# Fitting a helical minibinder to restriction endonuclease R.IB

A phenylalanine sits on a strand of our target, the bacterial restriction endonuclease R.IB, with polar neighbours around its ring and a hydrophobic surface beyond. Let us follow a 71-residue minibinder at this site.

The target: MLKKSENIGFQTEVSSKKFALNLGSDQKIFDFVITAGGVTYLIEANFYSTGGSKLNEIARSYIEIAQKISLCSGYKFVWITDGQGWRAAKNKLEEAYKSVKIYNLATLHCFVKELKNV

The starting binder: MSSKEQERIYNEKVLLLIKYLIKKDDEDVKKELKEYEKLIEKKIEEAEKDKNEEAIPNLEEFLNGMYKTMQ

A model of the two together, with the target as the first chain:
């Protein structure tokens, strides 16, 4: 059990084309990739200090990506997001919470607990 | 400070905090987190000198999030 936490791998800015993912012709660059227990976690992290008209579209895009990745065995999509800008798009963010694994800095410990138990 | 720079700082802090939570006795990760704390404090000082009132609450949110995560 002690070696499980030491077998967690980290990579940054990794193209989706390195994985057996069917995301269409578009390349996606993930902010982080974490490997633990045979699972590859594909992670986007962002911070929005101000509310813009595009926050709803951003959340919708991540809902779609999460759905596509959910069909790929051995891969999980995770979204880590913060910032006061989400107050302007809270309904869409709440919708995303229903279908996407979303964390923020205050709940990051929950994600780490999963990584340790994979 | 630009929105892209804020996002890059957030991304780097998220990764360091995940590493910290995995192994809380890792002195190299603790040192890197302390260096990020100093960086954010310096950027708060710069924003105060430039009267950039929008940046200060966001930078303070980074510090507060780090402290809560490390508890």

All structures and outcomes here were computed, and only experiments could confirm them. Each round mutated the running best, which changed only when a variant beat it. Mutated residues are always the binder's, and their contact partners the target's.

## The first helix and its neighbours

We begin with serine in place of Gln6, which hydrogen-bonded to target Ser49, and isoleucine in place of Leu21, which lay against Leu108, His109 and Val112. Predicted affinity declined sharply. No reliable complex emerged, so neither mutation could be singled out.

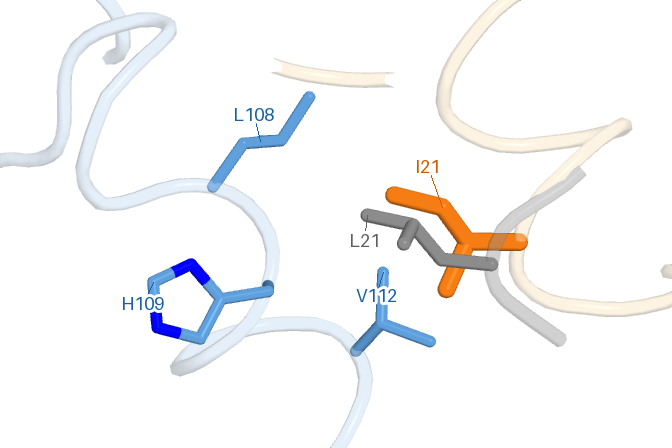
Isoleucine in place of Leu21 near Leu108, His109 and Val112, with the old side chain gray, the new orange and target residues blue. In every panel, a dashed line is a polar contact in that particular model; the text counts only contacts that most of the models share.

Next came isoleucine in place of Leu15, which touched Phe10 and Phe32, and isoleucine in place of Gly65, which grazed Leu105. The consequence for modelled complex formation was negligible. Ile15 kept both rings and Ile65 met Leu105, perhaps offsetting a hydrogen bond lost by binder Thr69.

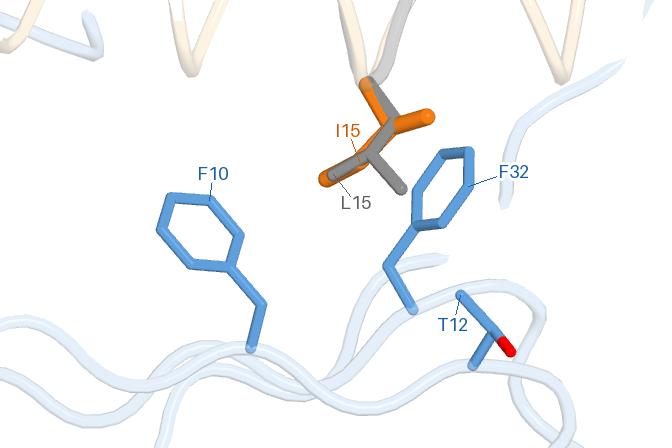
Isoleucine in place of Leu15, beside target Phe10 and Phe32.

Round three put aspartate in place of Asn11, which rested on Ala45, and alanine in place of Leu17, which brushed Leu105 and Leu108. Computed binding paralleled the running best. The binder shifted, and Asp11 kept Ala45 while lying near Asp31, a pairing of like charges that was apparently tolerated.

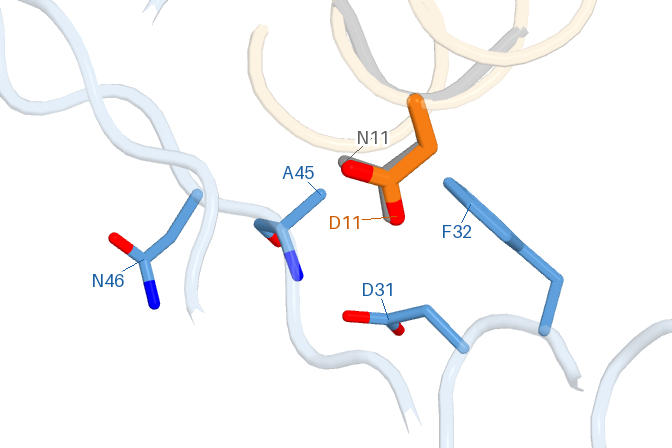
Aspartate in place of Asn11, near target Asp31 and Ala45.

## The strands bearing Asp31 and Phe47

Now consider lysine in place of Glu7, which touched Asn46, with aspartate in place of Asn58, which touched Phe47 and Ser49. This variant was predicted to be a far stronger binder, and became the running best. Lys7 formed a salt bridge with Asp31 and hydrogen-bonded to Ala45's backbone, while Asp58 kept Phe47. Complementary charge probably helped, though neither mutation was tested alone.

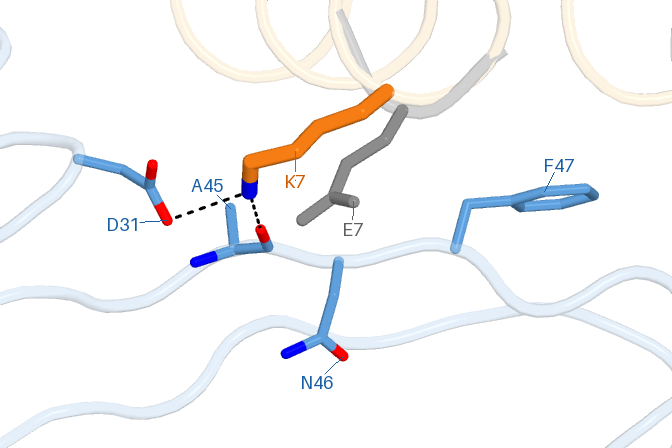
Lysine in place of Glu7, with target Asp31, Ala45 and Asn46.

Then came tyrosine in place of Asn11, now against Phe32, and lysine in place of Thr69, now without a lasting partner. The variant was expected to bind much worse. It could not be placed with confidence, leaving the cause unclear.

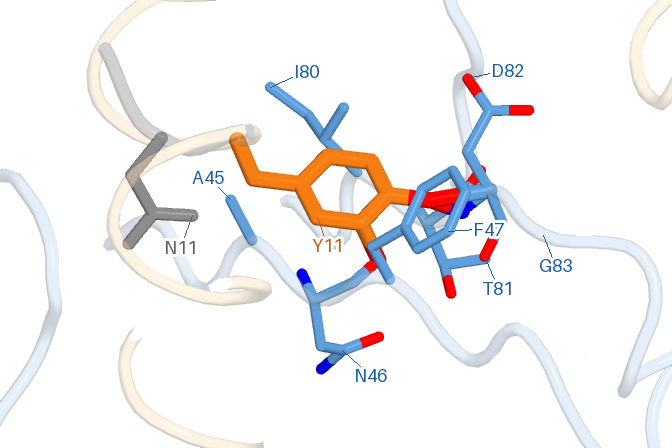
Tyrosine in place of Asn11, near target Ala45, Phe47 and Asp82.

Round six tried arginine in place of Tyr10 and tryptophan in place of Gly65, which skimmed Leu105. The tyrosine had nestled among Asn46, Phe47, Ile80, Thr81 and Leu105, hydrogen-bonding to Asp82. Computed affinity fell steeply. The binder moved, Arg10 retained only Phe47, and Trp65 found no stable partner. Lost ring packing or added bulk could have been responsible.

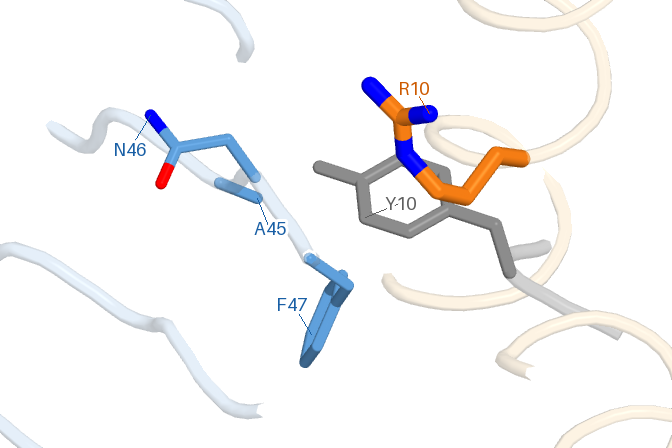
Arginine in place of Tyr10 near target Asn46 and Phe47, with the old binder overlaid on the new pose.

Take next phenylalanine in place of Gln6, then against Phe47, and tryptophan in place of Ile18, which sat among Ile34, Leu108 and Phe111. The result was a large loss in predicted complex formation. Phe6 kept Phe47, but Trp18 traded Leu108 and Phe111 for Ile8 and Phe10, suggesting that it was too big for isoleucine's niche.

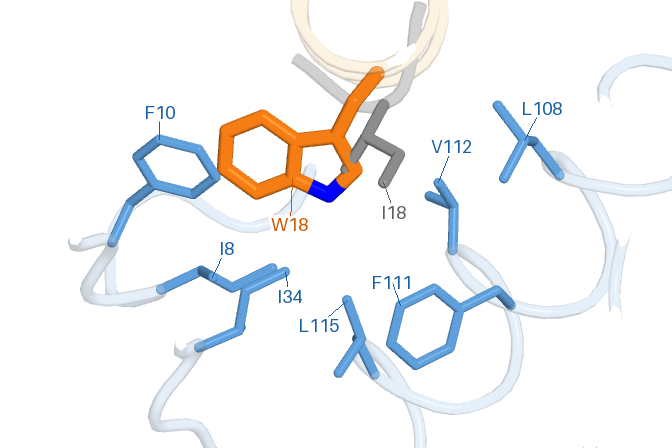
Tryptophan in place of Ile18, among target Ile8, Phe10, Ile34 and Phe111.

Round eight combined proline in place of Asp58, which touched Phe47, with phenylalanine in place of Tyr67, which lacked a regular contact. Modelled binding greatly underperformed the running best, and no dependable arrangement appeared. Proline, having no backbone amide hydrogen, may have disturbed the third helix.

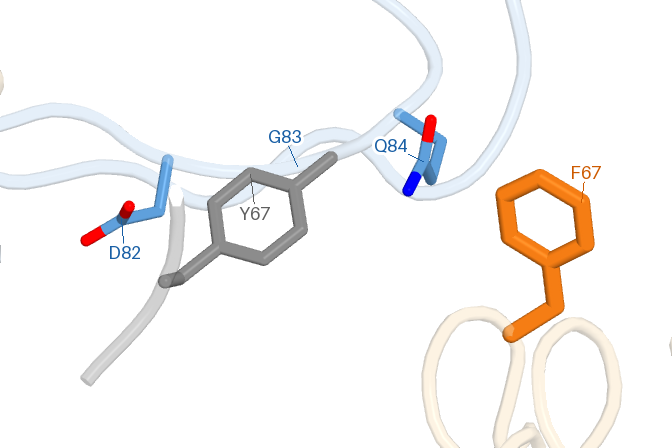
Phenylalanine in place of Tyr67, overlaid on the earlier pose near target Asp82 and Gln84.

What about leucine in place of Gln6, beside Phe47, and serine in place of Tyr10, with its broad packing and bond to Asp82? This was a stronger binder by prediction, and both mutations were carried forward. Leu6 had no persistent contact and Ser10 only grazed Phe47, but the binder shifted, bringing its Lys13 and Val14 onto that ring. The repositioning may have compensated for the missing tyrosine.

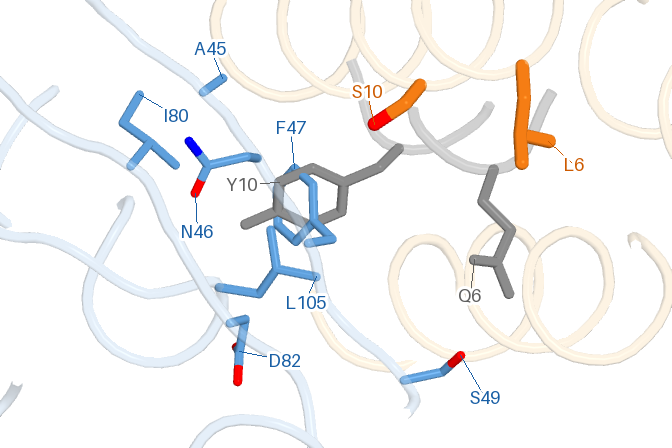
Serine in place of Tyr10 and leucine in place of Gln6, near target Phe47 and Ser49.

## The rim of the hydrophobic surface

Round ten put tyrosine in place of Asn11, now touching Phe32 and hydrogen-bonded to Asp31, and methionine in place of Leu21, against Leu108, His109 and Val112. The variant was computed to bind far worse. Yet Tyr11 hydrogen-bonded to Glu13 and Met21 kept leucine's partners. Losses elsewhere, including binder Ile22's contacts with Val112 and Lys116, may have mattered more.

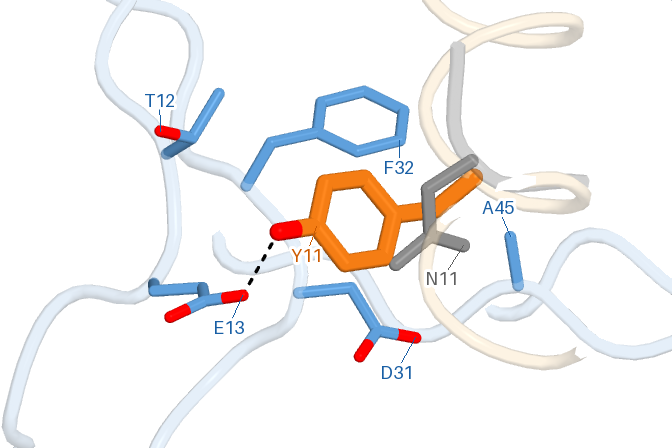
Tyrosine in place of Asn11, with target Glu13, Asp31 and Phe32.

Next were valine in place of Leu15, on Phe10 and Phe32, and leucine in place of Lys19, also on Phe10. Predicted affinity declined. Val15 kept both rings, but Leu19 and binder Ile22 left Phe10, so thinner coverage of that patch was a plausible cause.

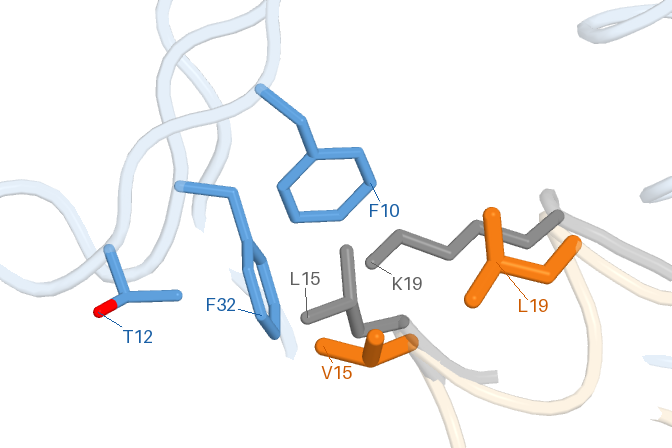
Valine in place of Leu15 and leucine in place of Lys19, near target Phe10 and Phe32.

Round twelve paired lysine in place of Tyr36, which had no settled target contact, with isoleucine in place of Thr69, which brushed Leu105. Modelled complex formation suffered a large loss. Ile69 rested on Leu105 and binder Lys13 left Phe47, changes that hardly explained the drop.

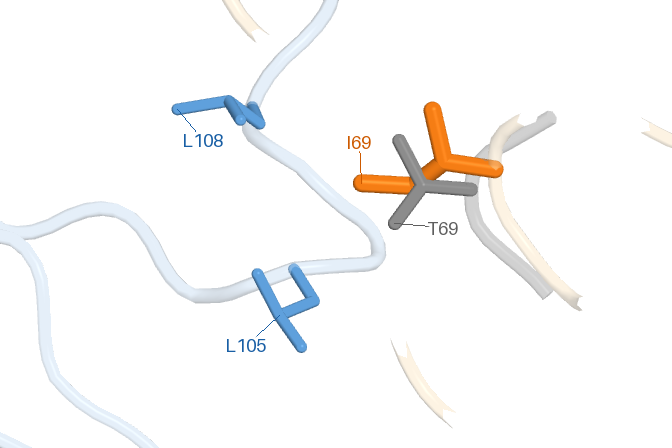
Isoleucine in place of Thr69, beside target Leu105 and Leu108.

Then came methionine in place of Lys19, on Phe10, and histidine in place of Lys23, an unengaged loop residue. Predicted binding fell far short of the running best. Met19 kept Phe10 and His23 skimmed Leu2, while binder Lys13 left Phe47 and binder Ile22 left Ile8. No clear cause stood out.

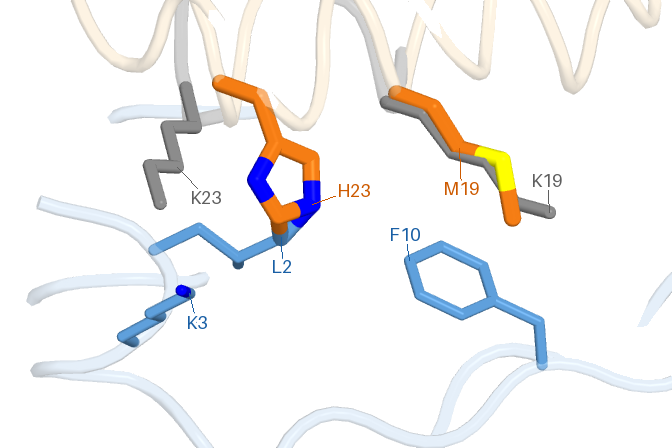
Methionine in place of Lys19 and histidine in place of Lys23, near target Leu2 and Phe10.

## Between Phe47 and Leu105

Round fourteen put tyrosine in place of Ser10, which just reached Phe47, and leucine in place of Lys13, which leaned on it. The variant was predicted to be a stronger binder and became the running best. Tyr10 recovered most of its packing and its bond to Asp82, Leu13 met Leu105, and binder Val14 and Leu17 regained Ile80 and Leu108. Together they probably made a more continuous hydrophobic face.

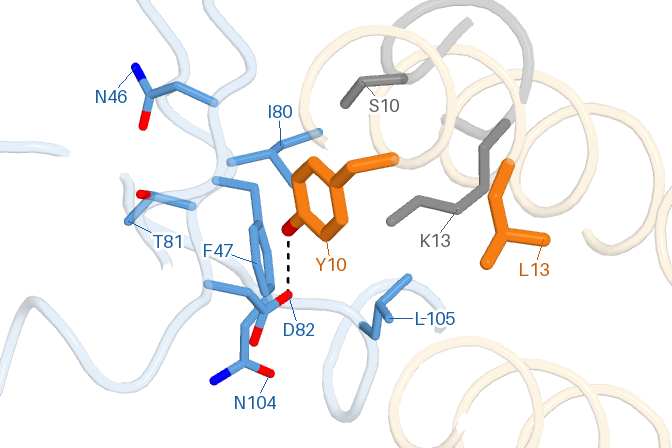
Tyrosine in place of Ser10 and leucine in place of Lys13, with target Phe47, Asp82 and Leu105.

Next, glutamine in place of that Tyr10 accompanied leucine in place of Ile18, still among Ile34, Leu108 and Phe111. The variant was expected to bind worse. Gln10 hydrogen-bonded to the backbone of Ala45 and Phe47 but lost Asp82 and Leu105, and Leu18 kept only Phe111. The new bonds apparently did not repay the lost packing.

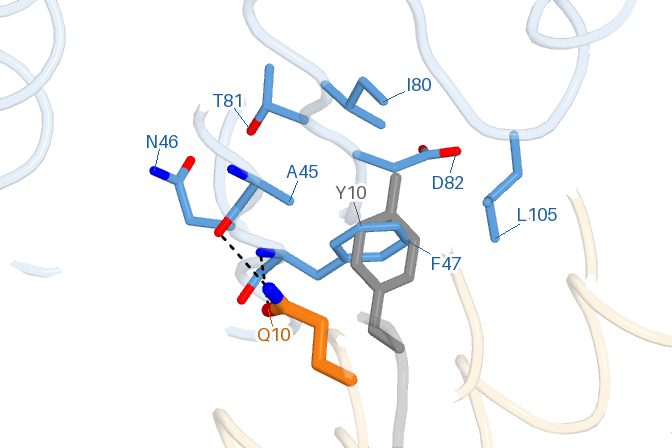
Glutamine in place of Tyr10, near target Ala45, Phe47 and Asp82.

## Around Val112 and the binder's second helix

Round sixteen tried valine in place of Ile22, which touched Ile8, Phe10 and Val112, and asparagine in place of Asp28, which had no steady partner. Computed affinity held about level. Val22 preserved those contacts and added Ser5, so a smaller branched side chain seemed sufficient.

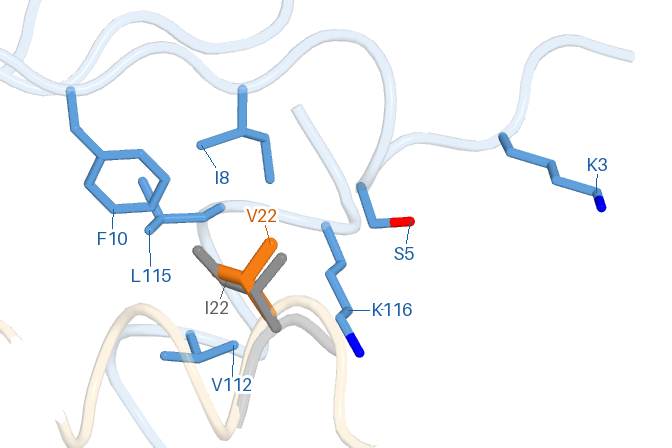
Valine in place of Ile22, among target Ser5, Ile8, Phe10 and Val112.

Then methionine in place of the same Ile22 joined phenylalanine in place of Leu21, which lay on Leu108, His109 and Val112. The consequence was a loss in predicted complex formation. Met22 added packing against Leu115 and Lys116, but Phe21 and binder Ile18 both lost Leu108, perhaps reflecting a poorer fit against that helix.

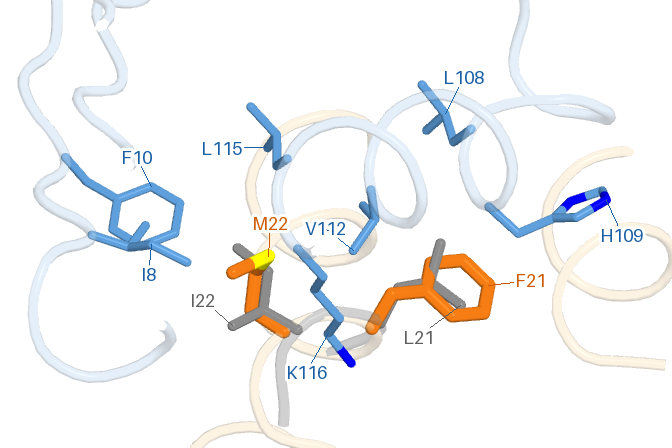
Methionine in place of Ile22 and phenylalanine in place of Leu21, near target Leu108, Val112 and Leu115.

Round eighteen put asparagine in place of Asp28 and lysine in place of Glu32, neither in lasting contact with the target. Modelled binding roughly matched the running best. Both replacements stayed unengaged, presumably why little changed.

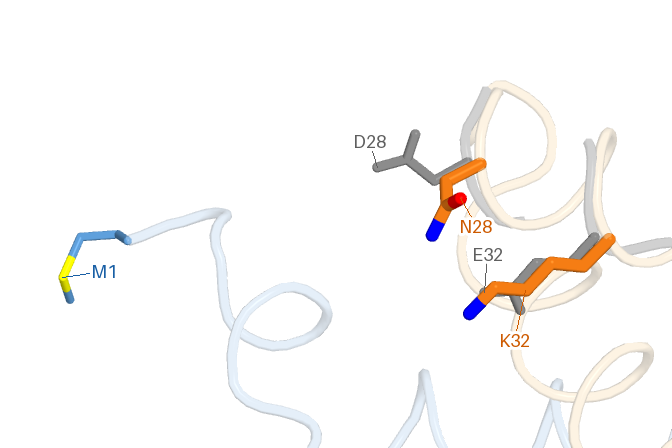
Asparagine in place of Asp28 and lysine in place of Glu32, with target Met1.

## The pocket beside Asp82

Consider glutamate in place of Tyr10, Asp82's hydrogen-bond partner, and phenylalanine in place of Leu13, on Leu105. This variant was predicted to be a weaker binder. Glu10 touched Asn46 and bonded to Phe47's backbone but lost Asp82, while Phe13 spanned Phe47 and Leu105. A carboxylate probably suited the aspartate's neighbourhood poorly, though Phe13 may have contributed.

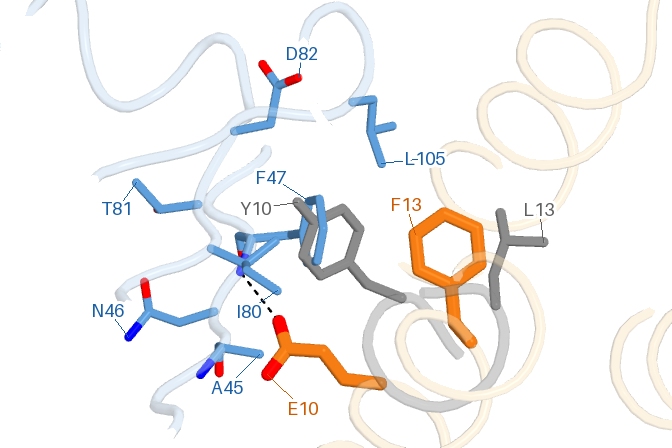
Glutamate in place of Tyr10 and phenylalanine in place of Leu13, near target Phe47, Asp82 and Leu105.

## The whole interface

The best design overall came from round fourteen, differing from the start by Leu6, Lys7, Leu13 and Asp58. Its interface was confidently modelled, and its predicted binding was far better than the start's.

Its sequence: MSSKELKRIYNELVLLLIKYLIKKDDEDVKKELKEYEKLIEKKIEEAEKDKNEEAIPDLEEFLNGMYKTMQ

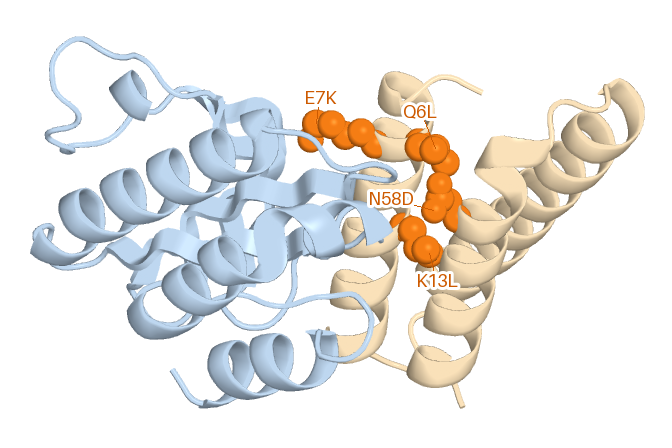
The final complex, with the target pale blue, the binder pale orange and side chains that differ from the start as orange spheres.

So what did this target want? The predictions favored a hydrophobic first helix with polar anchors: a positive Lys7 facing target Asp31, accompanied on the third helix by Asp58 beside target Phe47 and Ser49. They favored Tyr10 bonded to target Asp82, with Leu13 on target Leu105, although serine at position 10 served in a shifted arrangement. Medium-sized aliphatic side chains at binder positions 14, 15, 18, 21 and 22 covered the remaining surface, with isoleucine tolerated at 15 and valine at 22.

The predictions disfavored variants carrying arginine, glutamine or glutamate at binder position 10, tyrosine at 11, proline at 58, or the replacements tried at 18, 19, 21 and 69. Because mutations came in pairs, each of these is a caution rather than a rule.